The starting design is a 72-residue, three-helix minibinder set against a TrkA family potassium uptake protein from Chloroflexota. All structures and binding effects described here come solely from computation, with nothing measured.

Target sequence: MVGNSGGWLSFLRRRENPIEVELPSQEVLELAASNPDARPAERVPSAPEESGEAEIESAQTITERTSTVESVTKTSSRAINRVRRKSKKKEFVVIGLGRFGASVAQTLVDYGHNVLALDIDATRVQHLSTTLPHVAQLDATNMDALLQAGVDSFETGVVCIGTDFESGLLACVLLQRLGVKRIVAKARTRTQRDILLRIGVEEVILPEHEAGVRLGRRLEAGNLVDYLEVSDDIGVVEMVAPPALVNHTLAESDMRQRFGLTAMAVRRNDELFVSPSASFRILEGDILVVMGRLEDAERIGE

Starting binder: MSDDEEEERKRRDREKLTEYFLNNFIPKLKEKGYSIEEIIKVFSYFYRMVRRYDNIDSLFKLFDKIAFVLLS

Computed backbone of the complex, before any changes:
Amino acid sequence: MVGNSGGWLSFLRRRENPIEVELPSQEVLELAASNPDARPAERVPSAPEESGEAEIESAQTITERTSTVESVTKTSSRAINRVRRKSKKKEFVVIGLGRFGASVAQTLVDYGHNVLALDIDATRVQHLSTTLPHVAQLDATNMDALLQAGVDSFETGVVCIGTDFESGLLACVLLQRLGVKRIVAKARTRTQRDILLRIGVEEVILPEHEAGVRLGRRLEAGNLVDYLEVSDDIGVVEMVAPPALVNHTLAESDMRQRFGLTAMAVRRNDELFVSPSASFRILEGDILVVMGRLEDAERIGE
Amino acid sequence: MSDDEEEERKRRDREKLTEYFLNNFIPKLKEKGYSIEEIIKVFSYFYRMVRRYDNIDSLFKLFDKIAFVLLS
Repeated sequence: MVGNSGGWLSFLRRRENPIEVELPSQEVLELAASNPDARPAERVPSAPEESGEAEIESAQTITERTSTVESVTKTSSRAINRVRRKSKKKEFVVIGLGRFGASVAQTLVDYGHNVLALDIDATRVQHLSTTLPHVAQLDATNMDALLQAGVDSFETGVVCIGTDFESGLLACVLLQRLGVKRIVAKARTRTQRDILLRIGVEEVILPEHEAGVRLGRRLEAGNLVDYLEVSDDIGVVEMVAPPALVNHTLAESDMRQRFGLTAMAVRRNDELFVSPSASFRILEGDILVVMGRLEDAERIGE
Repeated sequence: MSDDEEEERKRRDREKLTEYFLNNFIPKLKEKGYSIEEIIKVFSYFYRMVRRYDNIDSLFKLFDKIAFVLLS
């Protein structure tokens, strides 16, 4: 860390800020600076196939009795709700309504299931109450609150608390004590997954790791230079121009309309062309810097 | 340019990145709701770019565009 950034914490402390800003801790800054210059491929291949494939299949397992061929064809969320269900209606509690948890909850609702969606953040609850039928603000580490919400009556609990592992772990334990038969949890690291599995959580999903591994595998043919994933919705990908785009202009590539991606820059022979025009022609060997969702960037070279 | 002069230039470029980030990014990213972990990812990525590119002025123009999207 110190050798890379010159000591962020030291620099920050010397600079008195009139607006109090919570700054990264020295330990966190040192961890970020000491992370290997992980080429996505090196960090990715050691574990990805089991986790990625299992996580996807696990979601299918959650919906196994409710899925139909029509629901697999990616009809709109409203169209899925209008399809006649032949499978038994199930009951789910989803705890933690970040992007992953909200997507799980909405998908289960779209399939016609009863879903109780819980988050401690009032802003998230207010936002989602317009699209989910049963959303409540609740601290899932509070046993009495879980009982008052009737969580003990649900067969399956999905714990997607991603910002605080200790809270997610405690929520899982409380669901077990309430007699919830099946618990599926989100984790951010393999160590967190191993801990959750050891306490008896049936299934653990590593969605962010799985997505990064899948992107790296698809780009490993030498195209990926580097990437940044800020959130599920926004990131940056640096890639060698795919053959399908070579000798086409940025306009002809139609990245924005087809993929929702923005070409931020092109690197050619050590020169960086920032905000290139729509008429800028992509040449072999160019490195494209595109911004948007990483999963959409996977599809540029198709 | 000698190896010693190039290392000094790279040191100055890292200091410029750190100052740019502290003055232009951290308060705004936190106000926008990015977590400390997300802010560190952005810094680490920008730091890797500074190590790869020799023309830091063009690179900071790119950083400004990325920042504009993140803060929108």

The binder's second and third helices lie across a group of target strands. Its Tyr45 rests on target residues 226 to 228, Val236 and Glu238, while its Arg48 and Arg52 form salt bridges with the target's Asp226. From the third helix, Leu62, Ile66, Val69 and Leu70 cover a hydrophobic surface that includes the target's Met264 and Met291. The binder's Ile36 and Ile40 reach a separate stretch, target residues 22 to 32. Each mutant is compared with the reference, the best design so far, beginning with this one.

The mutant L22Y/S44E ranks worse than the reference. In a different pose, the binder's previously unengaged position 22 meets the target's Leu29. Position 44, however, trades a glancing contact with the target's Ala32 for a place near its Glu210, where like charges may repel.

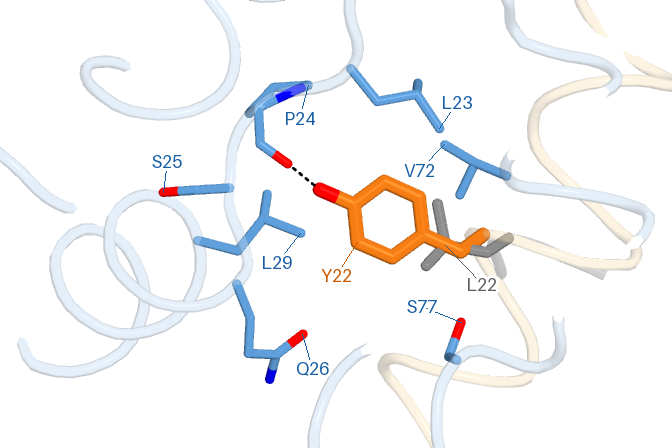
L22Y near target Leu23, Gln26 and Leu29, with the old side chain gray, the new one orange and target residues blue. Here and below, any dashes link polar atoms that lie close in one sampled model; a bond that most other predictions lack is treated as absent in the text.

R48Q scores far below the reference, and no reliable pose emerges. The binder's Arg48 pairs with the target's Asp226 and hydrogen-bonds to the backbone of its Tyr227. Glutamine can still form hydrogen bonds but is shorter and neutral, which suggests that arginine's charge and reach matter here.

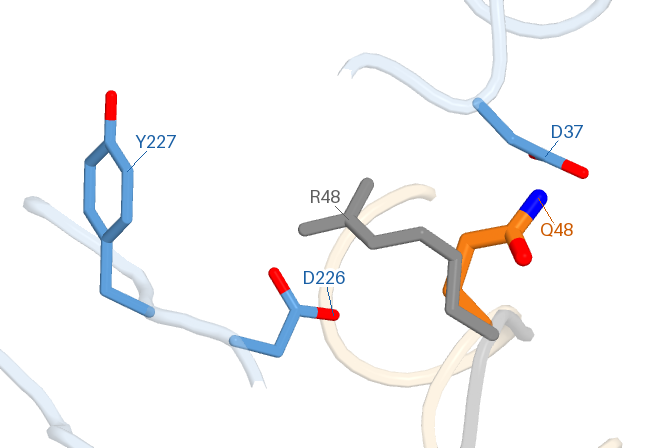
R48Q laid onto the earlier pose, with target Asp226 and Tyr227.

E15K/Y45F is superior by the score and becomes the reference. Binder position 15 makes no lasting contact with either side chain. As the pose shifts, Phe45 keeps the ring's packing against target residues 226 to 228 and Val236 but gives up Glu238. The tyrosine's hydrogen bond to that glutamate thus seems dispensable, although the gain cannot be assigned to either change alone.

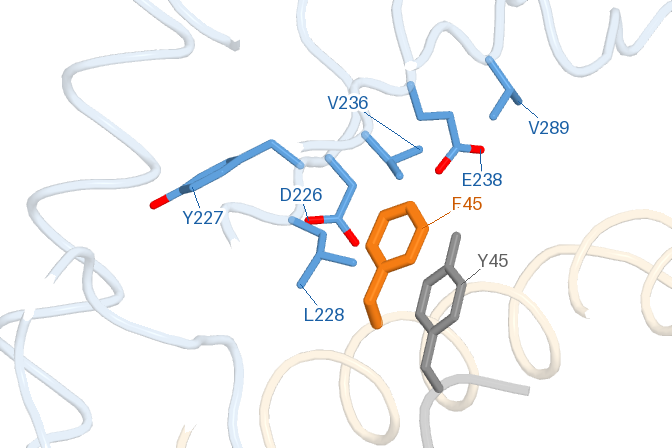
Y45F among target Asp226, Tyr227, Leu228, Val236 and Glu238.

With K30N/Y47S, predicted binding is weaker. The pose shifts and the binder's Asn30 picks up the target's Trp8, while position 47 stays off the target before and after. These contacts do not explain the decline.

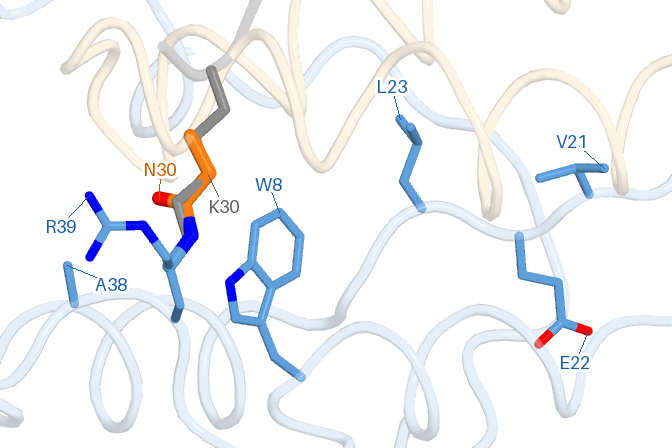
K30N with target Trp8, Glu22 and Leu23.

P27L ranks better and is carried forward. The binder's Pro27 has no steady partner, whereas leucine reaches the target's Ala33 in a shifted pose. The benefit may come from this nonpolar contact or from a more regular first helix, since leucine supplies the backbone hydrogen bond that proline cannot.

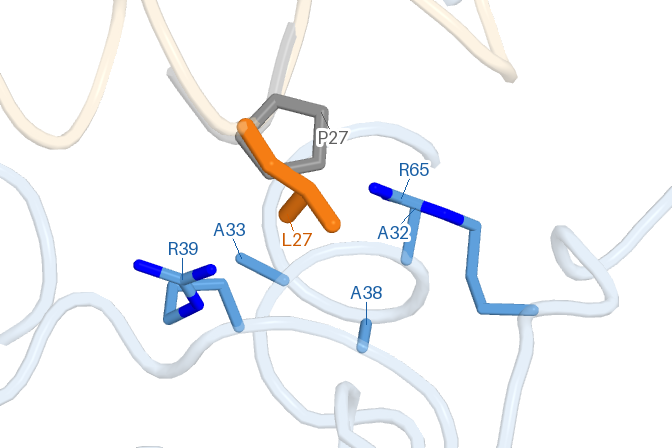
P27L with target Ala32 and Ala33.

V42N/F45P is far inferior by the score and cannot be placed with confidence. In the reference, both binder positions lie against the target's Leu228, with Phe45 also covering its Tyr227 and Val236. Asparagine brings a polar group to this patch, and proline removes the ring and probably distorts the helix. Either could account for the loss.

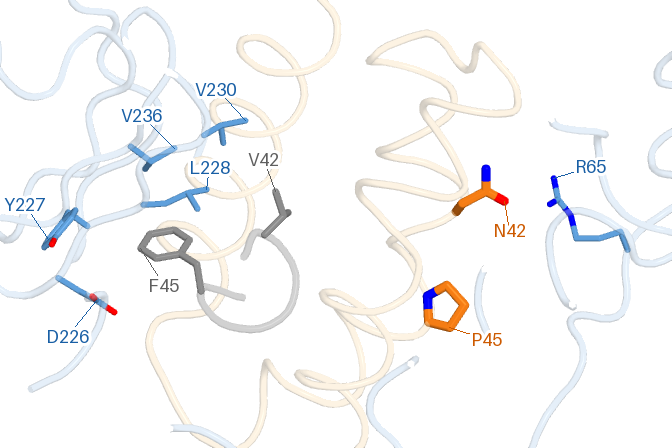
V42N and F45P laid onto the earlier pose, with target Tyr227, Leu228, Val230 and Val236.

For E38K/R48L, predicted binding is much weaker, with no dependable pose. The binder's Glu38, which rests on the target's Val230, has its charge reversed, and Leu48 cannot form the salt bridge to the target's Asp226. Given the result of R48Q, losing the arginine may be enough, leaving the effect of Lys38 unknown.

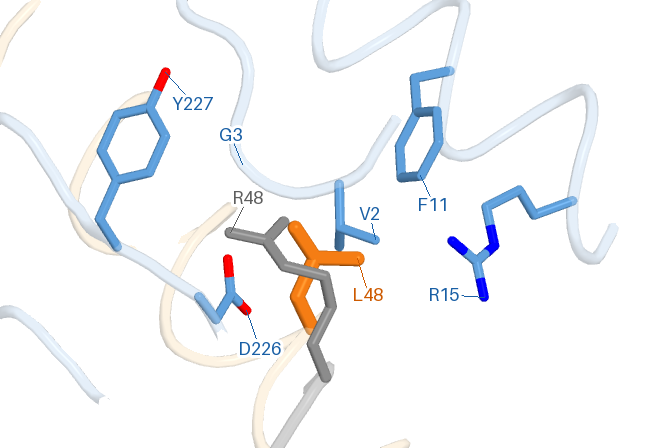
R48L laid onto the earlier pose, with target Asp226 and Tyr227.

I36L/F43V scores below the reference. In a different pose, binder position 36 goes from grazing the target's Gln26 and Leu29 to packing against its Ala32 and Ala33. Position 43 loses the ring that meets the target's Leu23, and valine only brushes target Val28. The smaller side chain may cover this nonpolar stretch less well.

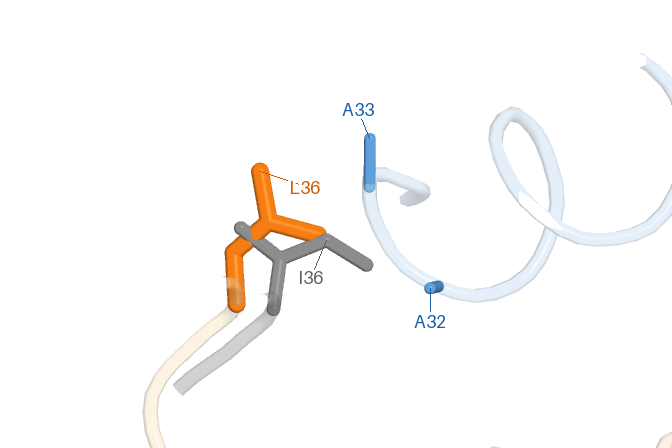
I36L with target Ala32 and Ala33.

N23L/V69P ranks far worse, and its placement is uncertain. The binder's Asn23 has no regular contact to lose, but its Val69 sits on the target's Met291. Proline is the likelier cause, since it could disturb the end of the third helix, though neither change is tested separately.

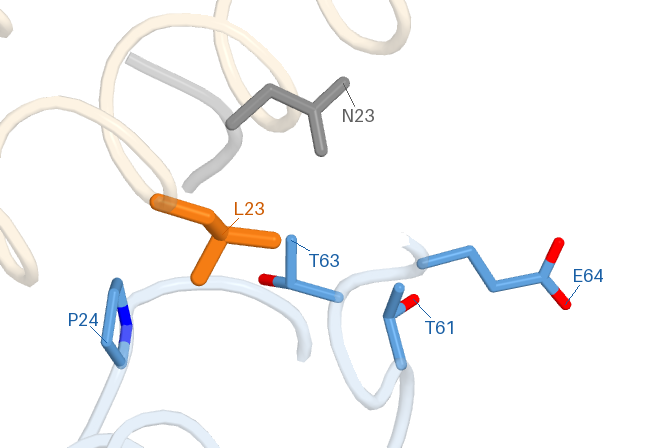
N23L laid onto the earlier pose, with target Pro24, Thr61, Thr63 and Glu64.

Y53F/L70I scores far below the reference. Without its hydroxyl, binder residue 53 loses hydrogen bonds to the target's Glu238 and Arg267, and now lies along Arg267 and target residues 270 to 272. In the shifted pose, the binder's Ile70 keeps target Val230, but both it and Ile66 lose target Met291. A new contact between the binder's Phe43 and the target's Leu29 apparently cannot offset these polar and hydrophobic losses.

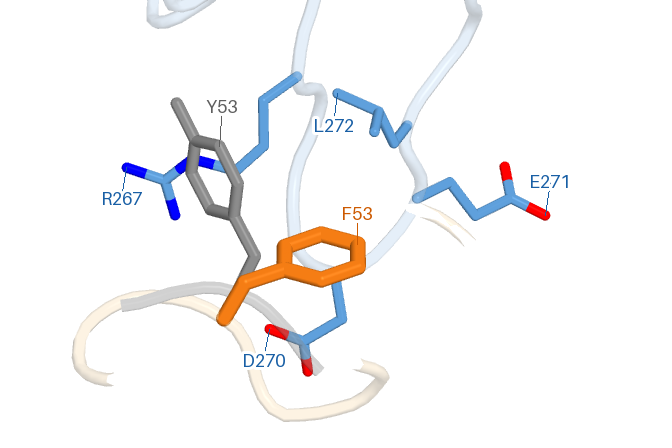
Y53F with target Arg267, Asp270, Glu271 and Leu272.

I40M/L70F is inferior by the score. The binder's Phe70 spreads beyond the target's Val230 and Met291 onto its Leu228, Ile234 and Val236. Meanwhile the pose shifts, and binder position 40 exchanges packing on target Trp8 for a faint touch on target Pro24. The ring's wider coverage brings no net gain in this pairing, and either change may carry the cost.

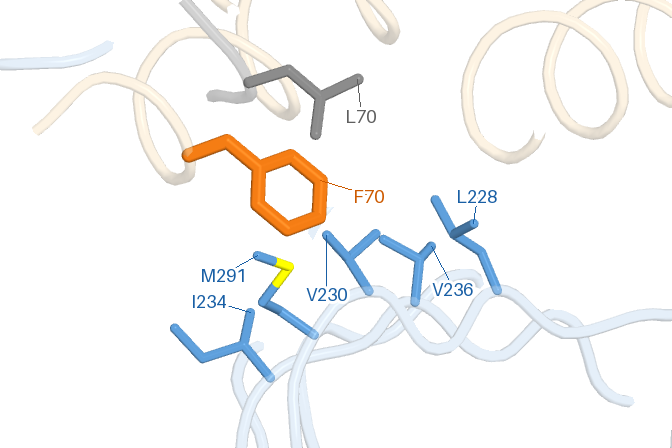
L70F among target Leu228, Val230, Ile234, Val236 and Met291.

K15E/F45S has much weaker predicted binding and yields no trustworthy pose. Binder position 15 merely regains the glutamate of the starting design, which points to Ser45 as the probable cause. Small and polar, serine cannot cover the target's Tyr227, Leu228 and Val236 as an aromatic ring does.

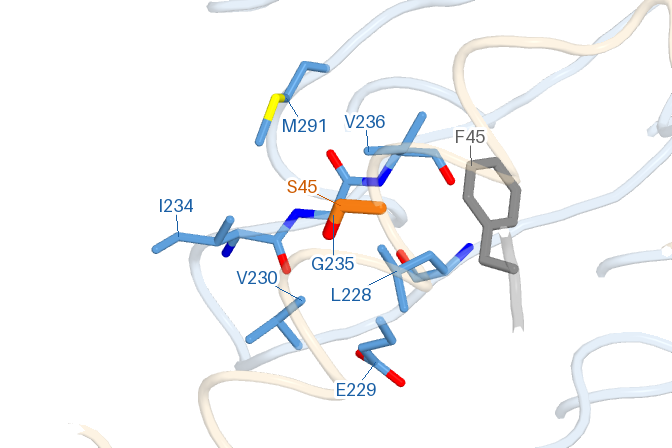
F45S laid onto the earlier pose, with target Leu228, Val230 and Val236.

L62K ranks far worse, leaving the pose unresolved. The binder's Leu62 nestles among the target's Met264, Ala265, Leu272, Val274 and Val289. Lysine would probably have to bury its charge among these nonpolar side chains, shedding water without gaining a partner.

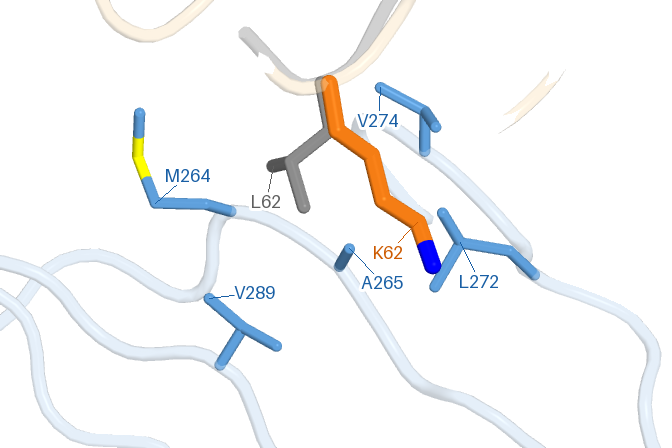
L62K laid onto the earlier pose, with target Met264, Ala265, Leu272, Val274 and Val289.

I39V scores about level with the reference and is not kept. The binder's Ile39 only skims the target's Leu29, and the shorter valine loses that touch as the pose shifts. So marginal a contact appears to contribute little.

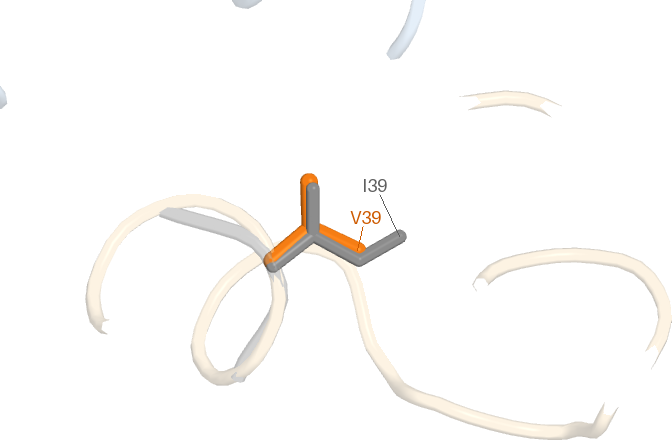
I39V, with no target residue near enough to draw.

Y47S/R51L has stronger predicted binding and becomes the reference. The binder adopts a different pose in which Ser47 meets the target's Ala33, whereas Tyr47 had no steady partner. Binder position 51 stays out of contact throughout. Y47S also appears in the lower-ranking K30N/Y47S, so the gain may depend on Leu51 or on the surrounding sequence. The contacts do not settle which.

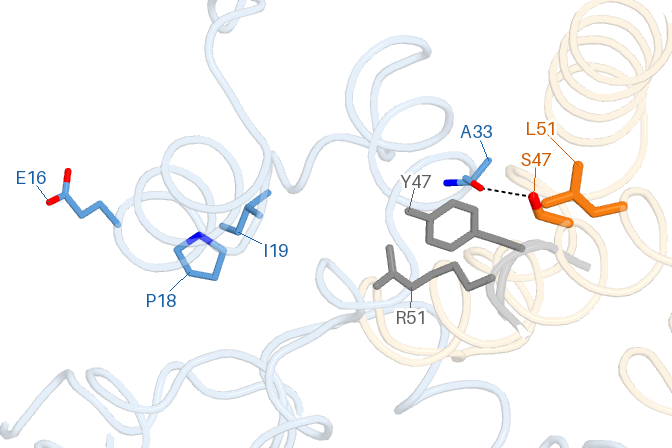
Y47S and R51L with target Glu16, Pro18, Ile19 and Ala33.

D3E/D4E ranks about even, and the reference stays. Both changes preserve charge at binder positions away from the target. A shift in pose gives the binder's Lys65 a hydrogen bond to target Ser275 and separates its Arg48 from the like-charged target Arg39, but its Leu27 and Ile36 lose target Leu23. These differences may roughly cancel.

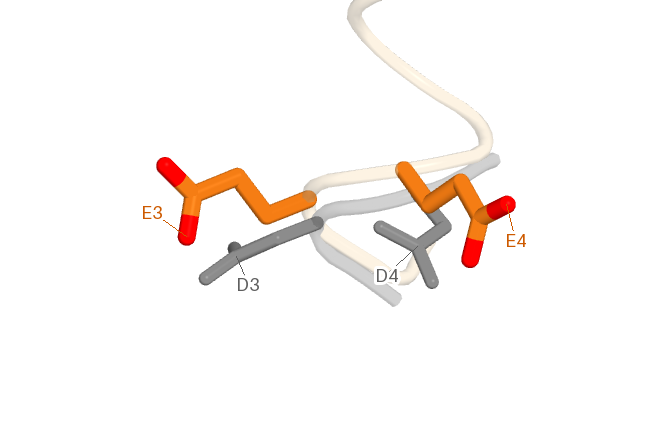
D3E and D4E, with no target residue near enough to draw.

R11K/F43Y is inferior to the reference by the score. Binder position 11 makes no steady contact either way, while position 43 leaves the target's Leu29 and Ala33 for its Pro24. The first helix gains contacts with target residues 25, 27 and 28 but loses others with 23, 24 and 33. The added hydroxyl may suit the nonpolar site poorly, although that change is not isolated.

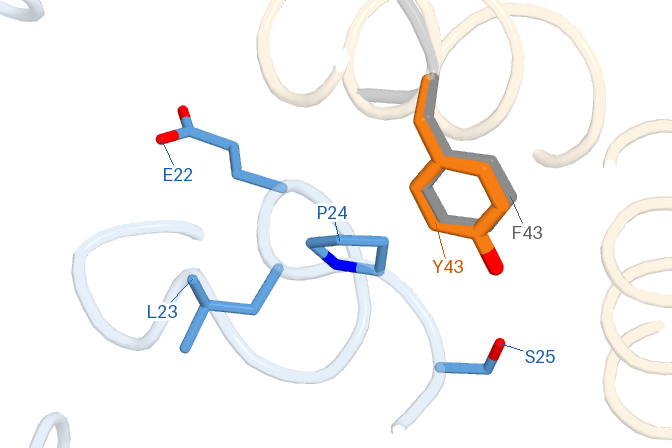
F43Y with target Glu22, Leu23, Pro24 and Ser25.

The best design overall therefore carries E15K, P27L, Y45F, Y47S and R51L. It ranks far better than the starting design, and its interface is predicted with confidence.

Final binder: MSDDEEEERKRRDRKKLTEYFLNNFILKLKEKGYSIEEIIKVFSFFSRMVLRYDNIDSLFKLFDKIAFVLLS

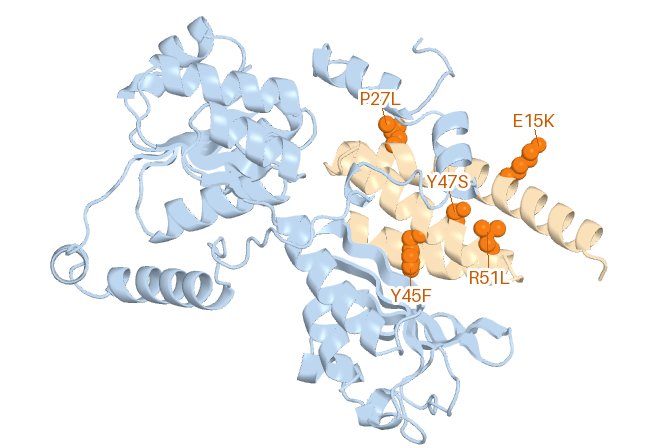
The final complex, with the target pale blue, the binder pale orange and the side chains that differ from the start as orange spheres.

The predictions favor a binder that joins hydrophobic packing to a compact polar network. On the target's strands, they favor an aromatic ring at binder position 45 over target Tyr227, Leu228 and Val236, and leucine at 62 in the pocket around target Met264 and Leu272. Nonpolar side chains at binder positions 66, 69 and 70 cover the region of target Met291. The binder's Arg48 and Arg52 pair with target Asp226, while its Arg52 and Tyr53 engage target Glu238. Of these polar residues, only Arg48 is tested alone.

Against target residues 22 to 33, where the pose varies more, the favored binder presents nonpolar groups such as Leu27, Ile36, Ile40 and Phe43. The clearest things to avoid are removing the charge at binder position 48 and introducing one at 62. Evidence from paired changes also argues against proline in the contacting helices, a small polar residue at 45, and an acid placed beside an acid of the target.